Researcher: The target is a putative thioredoxin from Arabidopsis, perhaps one domain of a longer protein. Thioredoxins carry a Trp-Cys-Gly-Pro-Cys active-site motif. The binder is a nanobody.
Target sequence: MFPVMVMFTARWCGPCRDMIPILNKMDSEYKNEFKFYTVNFDTEIRFTERFDISYLPTTLVFKGGEQMAKVTGADPKKLRELVKKYI
Starting binder, our first reference: EVQLQASGGGLVQAGGSLRLSCAASRSLSSLAEMGWYRQAPGKQRELVASITSGGNTDYPDSVKGRFAISRDNAENTVYLQMNSLKPEDTAVYYCNTFDRSYRGFWGQGTQVTVSS

Structure prediction before any mutation:
Amino acid sequence: MFPVMVMFTARWCGPCRDMIPILNKMDSEYKNEFKFYTVNFDTEIRFTERFDISYLPTTLVFKGGEQMAKVTGADPKKLRELVKKYI
Amino acid sequence: EVQLQASGGGLVQAGGSLRLSCAASRSLSSLAEMGWYRQAPGKQRELVASITSGGNTDYPDSVKGRFAISRDNAENTVYLQMNSLKPEDTAVYYCNTFDRSYRGFWGQGTQVTVSS
């Protein structure tokens, strides 16, 4: 089971848009080792409520179905550290 | 910190109209986005309408054409005009905003009940 990174985003969120190409690059770089997803805050509110998302972007890391980390804000360096930590 | 006060809910017959208000404790120009959500008993909260600081609006298909979001910068208030109401629109309606640092805030809900 691959570790997973989920970033909560919105179309009107500039920092979120800035992170999309970074996530796409990590997705390519870690293909078959790590999975990366985005969740739209506006349309997927059930996940936003379930995981207590109160800031955009917010990124969660899961491994084996367990939440391992939560990062608030656009922090590419921290996200790369977490990928390396949980591979 | 942003405080939001939602009001304007009530009991209305199907086919009727209501206008909800969401007053913000800060200038609307200091906010990136405002939105309305609703939650019916036993259901998950869902987006009903949103408006960005630039004036762009968004609606789900279930309310498109019946609901309209607007804002009054002088009153620091966002409105939700709800027309052609159906019993399925019965819910607690909440307003939400994000400030320019993209931190989110929620108001308390206002009950809308549509009788058949």
What does the site look like?

Modeller: It combines an oily patch with a charged edge. The patch is Trp12, Cys13 and Pro15 from the motif, plus Phe41 and the loop Ile53-Ser54-Tyr55-Leu56. The edge has Asp42, Arg46 and Glu49. Binder residues are numbered sequentially along the chain. A structure prediction model generates every pose and binding outcome discussed here; nothing is measured, so real binding remains unknown.

Researcher: Start with CDR3. What does the R103Y mutant do?

Modeller: Binder Arg103 lies against target Tyr55. With tyrosine there, predicted affinity is much lower, and the reference stays. The model gives no trustworthy placement for Tyr103, so the contacts can't explain the drop.

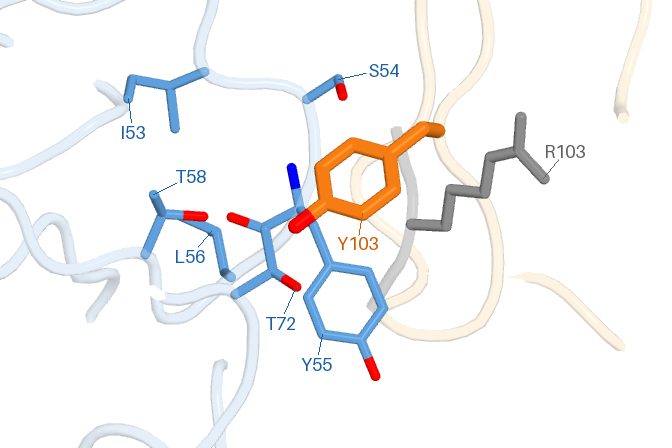
Close-up of R103Y laid onto the earlier pose, near target Ser54, Tyr55 and Leu56, with the old side chain gray, the new one orange and the target blue. Each close-up shows one of several predicted models, with close polar atoms joined by dashes; a bond that most other predictions lack is treated as absent in the text.

Researcher: Next door is Tyr102. What about Y102R?

Modeller: Tyr102 reaches Trp12, Cys13, Pro15 and Leu56 on the target, and its backbone hydrogen-bonds with the backbone of Leu56. Against the reference, the mutant's predicted affinity is much lower, so Tyr102 stays. Arg102 has no reliable pose. A likely reason is that a charged, non-aromatic chain suits this oily pocket poorly.

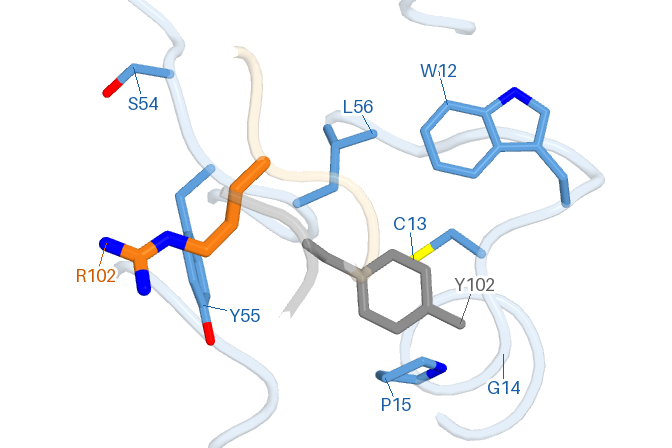
Close-up of Y102R laid onto the earlier pose, near target Trp12, Cys13, Pro15 and Leu56.

Researcher: Now a mutant with four mutations: T52G/S101P/Y102P/R103P.

Modeller: Besides Tyr102 and Arg103, with the contacts already described, this changes Thr52 in CDR2, which grazes Trp12, and Ser101, which grazes Tyr55. Predicted affinity is much lower and the reference is kept. None of the four new residues is placed with confidence. Removing the Tyr102 ring probably hurts, but the mutant can't divide the blame.

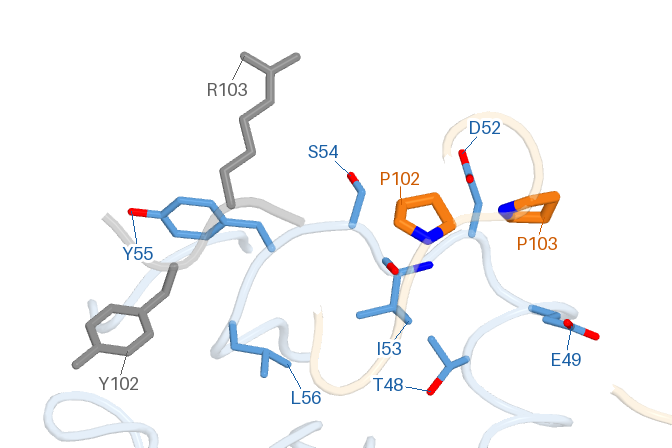
Close-up of Y102P and R103P laid onto the earlier pose, near target Ser54, Tyr55 and Leu56.

Researcher: If position 102 needs something oily, Y102I is a fair test.

Modeller: It swaps the aromatic ring, with its contacts to Trp12, Cys13, Pro15 and Leu56, for a smaller aliphatic chain. Predicted affinity is again much lower, and the reference is unchanged. Ile102 has no dependable pose. Greasiness alone seems insufficient; the larger aromatic ring probably matters.

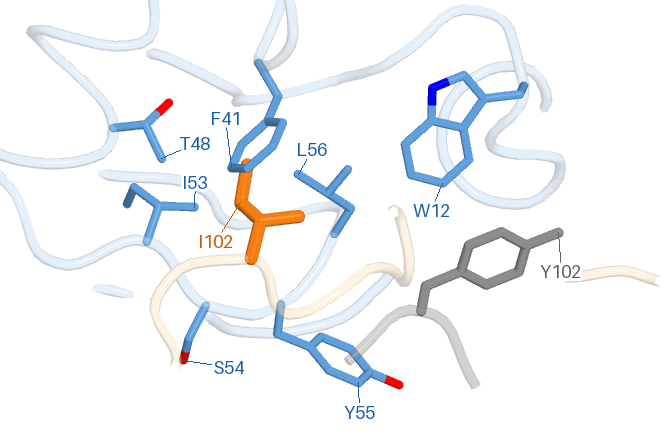
Close-up of Y102I laid onto the earlier pose, near target Trp12, Tyr55 and Leu56.

Researcher: Ser101 is small and only grazes Tyr55. What does S101W do?

Modeller: It puts a large aromatic ring where there is almost no contact. Predicted affinity is lower, though the drop is less severe than those so far, and Ser101 remains. The model is unsure where Trp101 goes; its bulk may be hard to accommodate.

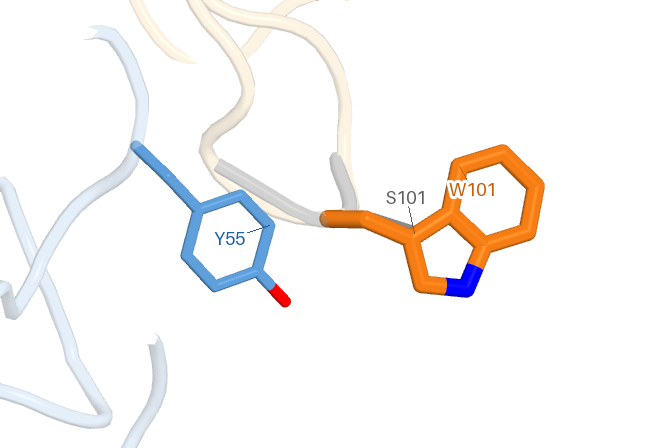
Close-up of S101W near target Tyr55.

Researcher: And E33I/T52V/F98L/S101W together?

Modeller: Glu33 in CDR1 sits on Trp12, Thr52 grazes the same residue, and Phe98 in CDR3 spans Trp12, Phe41 and Leu56. Ser101 is as before. Predicted affinity is much lower, so the reference holds. No new side chain has a confident position. S101W is unfavorable alone, but the shares of the other three mutations can't be separated.

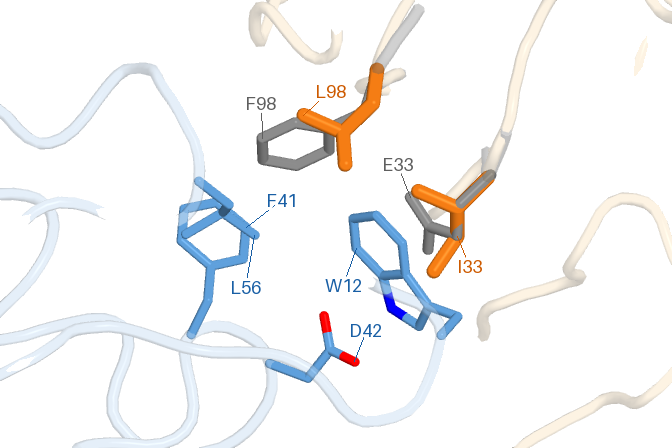
Close-up of E33I and F98L laid onto the earlier pose, near target Trp12, Phe41, Asp42 and Leu56.

Researcher: Back to 103, with R103W.

Modeller: Arg103's partner is Tyr55, and tryptophan offers it a still larger ring than tyrosine does. Predicted affinity is much lower, and Arg103 stays. Trp103 isn't confidently placed. With R103Y also unfavorable, large aromatic side chains may simply be too bulky here.

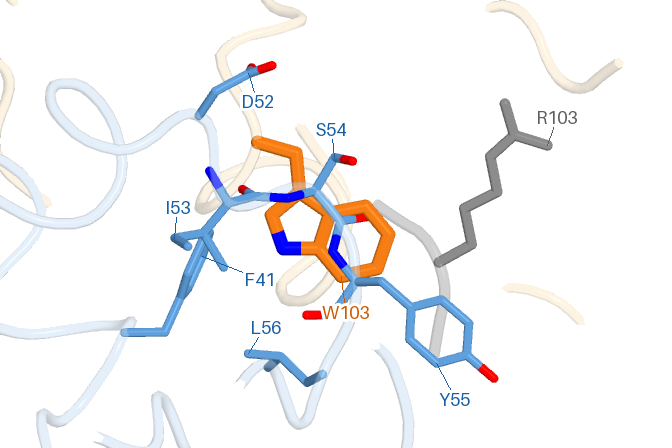
Close-up of R103W laid onto the earlier pose, near target Ser54, Tyr55 and Leu56.

Researcher: Then T52Y/F98V/Y102M/R103W?

Modeller: This alters the Thr52 touch on Trp12, both aromatic anchors, Phe98 and Tyr102, and the Arg103 contact with Tyr55. Predicted affinity is much lower; the reference doesn't move. The new residues lack a reliable pose. R103W is already unfavorable alone, and losing two aromatic rings may add to the harm, but the mixture can't show how much.

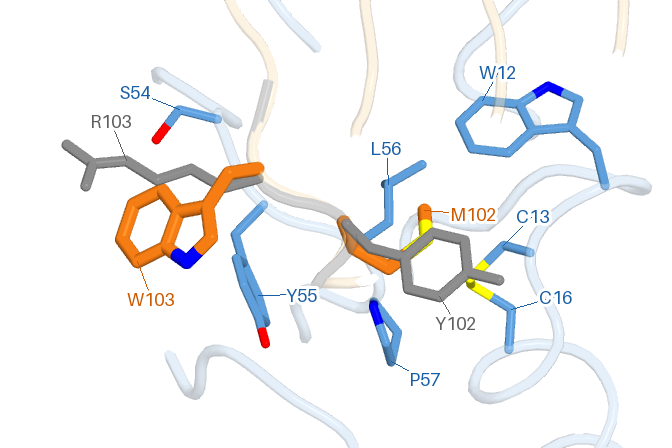
Close-up of Y102M and R103W laid onto the earlier pose, near target Trp12, Cys13, Tyr55 and Leu56.

Researcher: Turn to CDR1. Ala32 has no steady target contact. What does A32V give?

Modeller: Predicted affinity is higher, so A32V joins the reference. Val32 now rests against Trp12. The likely gain is a slightly larger oily side chain covering more of that aromatic surface.

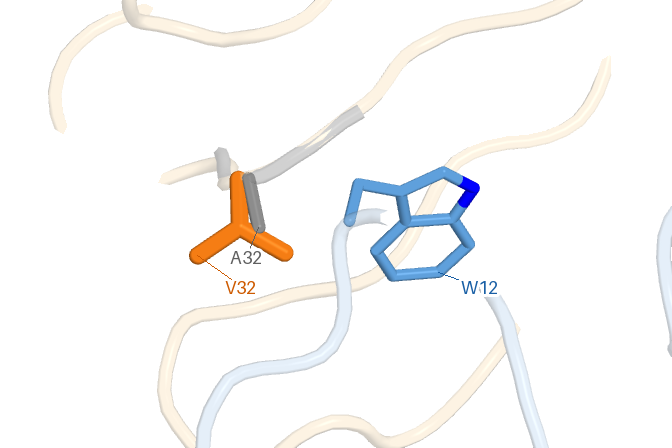
Close-up of A32V near target Trp12.

Researcher: On that new reference, Y102G removes the side chain altogether.

Modeller: What's at stake is the ring's contact with Trp12, Cys13, Pro15 and Leu56. Predicted affinity is much lower, and Tyr102 is retained. Gly102 has no confident pose. The result agrees with Y102R and Y102I: the site seems to need the large aromatic side chain.

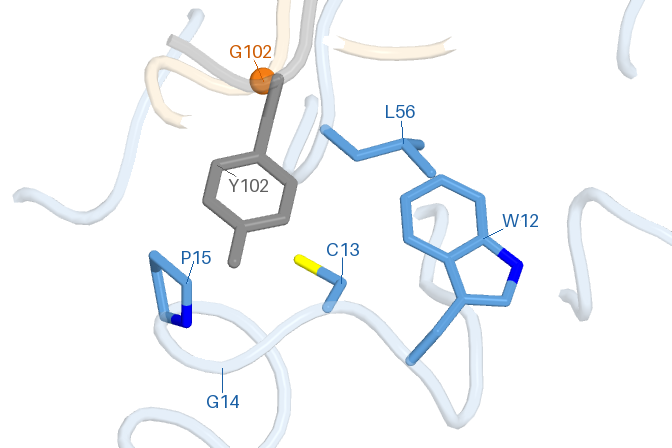
Close-up of Y102G near target Trp12, Cys13, Pro15 and Leu56.

Researcher: Gly104 has no side chain to begin with. What about G104L?

Modeller: Gly104 contributes a backbone-to-backbone hydrogen bond with Ser54. In the mutant, predicted affinity is higher, and G104L is carried forward. Leu104 keeps that bond while its side chain gains contact with Phe41 and Ser54. Extra oily contact with Phe41 is the probable benefit.

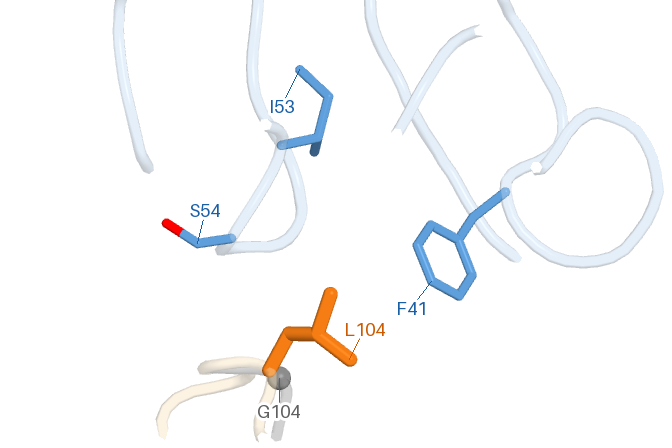
Close-up of G104L near target Phe41 and Ser54.

Researcher: Now F98L/Y102W/R103T/L104V, all in CDR3.

Modeller: The old residues are Phe98 on Trp12, Phe41 and Leu56; Tyr102 in its pocket; Arg103 on Tyr55; and the new Leu104 on Phe41 and Ser54. Predicted affinity is much lower, so the reference keeps all four. None of the replacements is placed reliably. Four contact residues change at once, so this says little about tryptophan at 102 by itself.

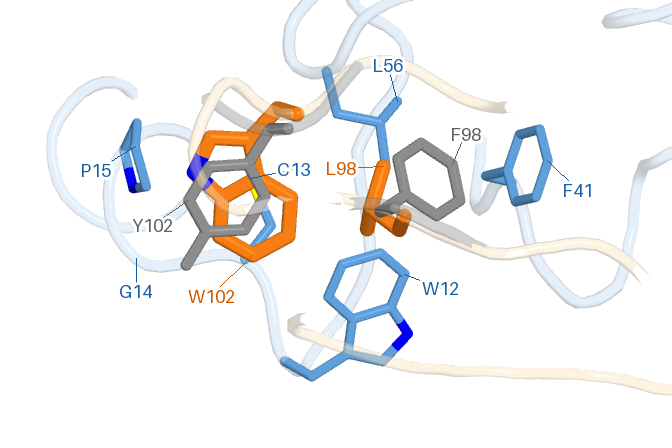
Close-up of F98L and Y102W laid onto the earlier pose, near target Trp12, Pro15, Phe41 and Leu56.

Researcher: Glu33 is acidic beside an oily residue. What does E33L do?

Modeller: Glu33 touches Trp12, but its negative charge also sits close to the target's Asp42. Predicted affinity is higher, and Leu33 enters the reference. It still covers Trp12, although Thr52 loses its own contact there. Removing the like-charge repulsion plausibly outweighs that loss.

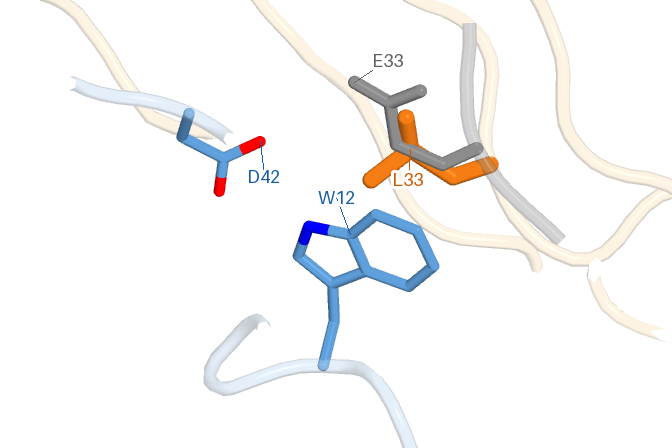
Close-up of E33L near target Trp12 and Asp42.

Researcher: And L33V/M34V/G55D/R103H?

Modeller: Leu33 lies on Trp12 and Arg103 on Tyr55, while Met34 and Gly55 have no steady target contact. Predicted affinity is higher, and all four mutations are carried forward. Val33 keeps Trp12. His103 contacts Ser54 and Tyr55 and hydrogen-bonds to Tyr55, and framework Tyr37 gains a hydrogen bond to Asp42. Val34 and Asp55 still touch nothing steadily. The smaller, polar histidine ring may suit 103, but the gain belongs to the group.

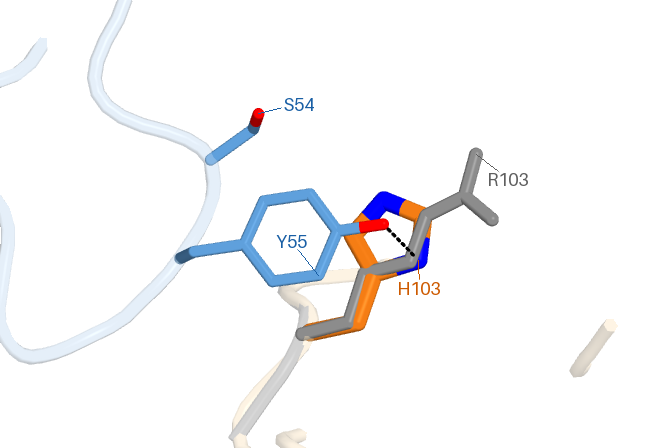
Close-up of R103H near target Ser54 and Tyr55.

Researcher: Ser101 again, this time as S101L?

Modeller: The serine only grazes Tyr55. Predicted affinity is essentially unchanged, so the reference keeps Ser101. Leu101 merely grazes Tyr55 too, which fits the flat result.

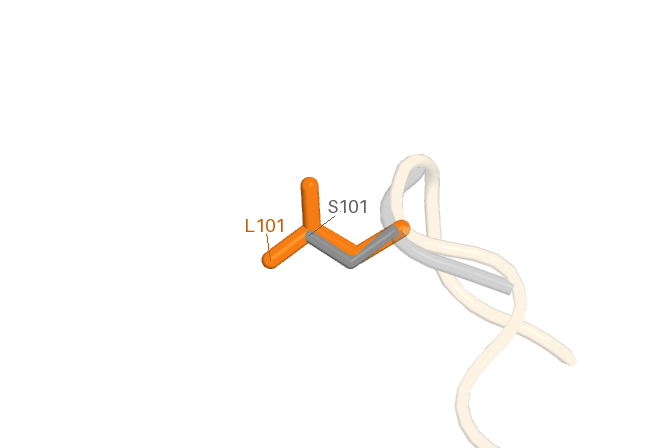
Close-up of S101L, with no target residue near enough to be drawn.

Researcher: What if Phe98 becomes histidine, F98H?

Modeller: Phe98 bridges Trp12, Phe41 and Leu56. Predicted affinity is much lower, and Phe98 stays. His98 still meets Trp12 and Phe41 but loses Leu56, and His103's hydrogen bond to Tyr55 disappears as well. A more polar ring is probably a poorer match for this oily patch.

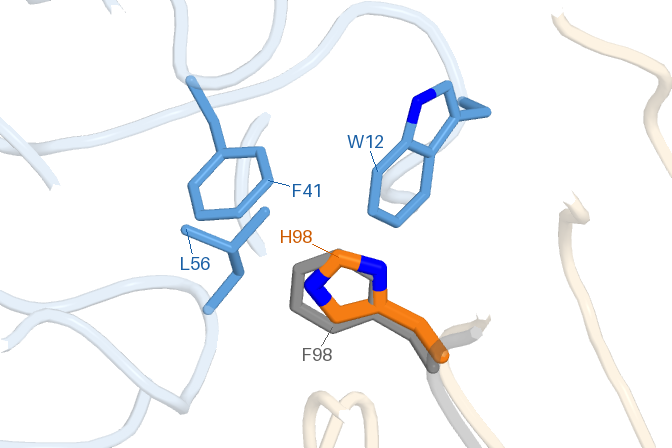
Close-up of F98H near target Trp12, Phe41 and Leu56.

Researcher: So which design stands as the best?

Modeller: The reference from the L33V/M34V/G55D/R103H mutant. Relative to the start it carries A32V/E33V/M34V/G55D/R103H/G104L, and its predicted affinity is much higher.
Best design: EVQLQASGGGLVQAGGSLRLSCAASRSLSSLVVVGWYRQAPGKQRELVASITSGDNTDYPDSVKGRFAISRDNAENTVYLQMNSLKPEDTAVYYCNTFDRSYHLFWGQGTQVTVSS

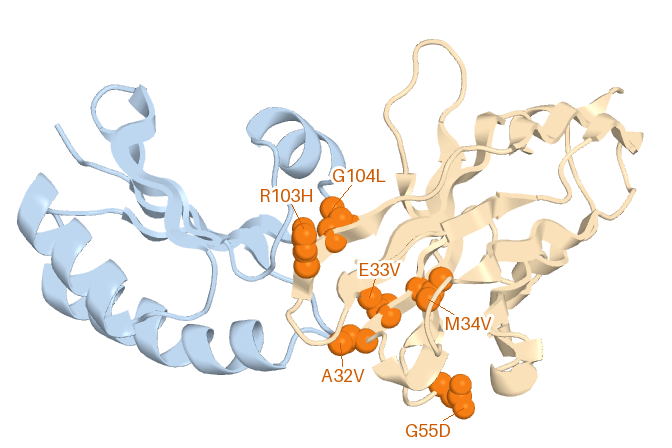
The whole final complex, with the target pale blue, the binder pale orange and the side chains that differ from the start as orange spheres.

Researcher: What, then, does this target want from a binder?

Modeller: The predictions favor an aromatic, oily core in CDR3. Keep Tyr102 on Trp12, Cys13, Pro15 and Leu56: arginine, isoleucine and glycine each fail there alone, while tryptophan is untested by itself. Keep Phe98 across Trp12, Phe41 and Leu56; histidine is much worse, and leucine and valine appear only in unfavorable combinations.

Around that core, small or medium oily side chains suit 32 and 33, facing Trp12, and an acid at 33 is best avoided near Asp42. Leucine suits 104, beside Phe41. At 103, avoid tyrosine and tryptophan; histidine looks promising, but only as part of a group. Position 101 gains nothing from leucine and suffers with tryptophan.

At the charged edge, the final model keeps Arg45 paired with Glu49, Tyr37 hydrogen-bonded to Asp42, and Gln44 against Arg46. No mutation tests those three, so retaining them is a sensible default, not a demonstrated need.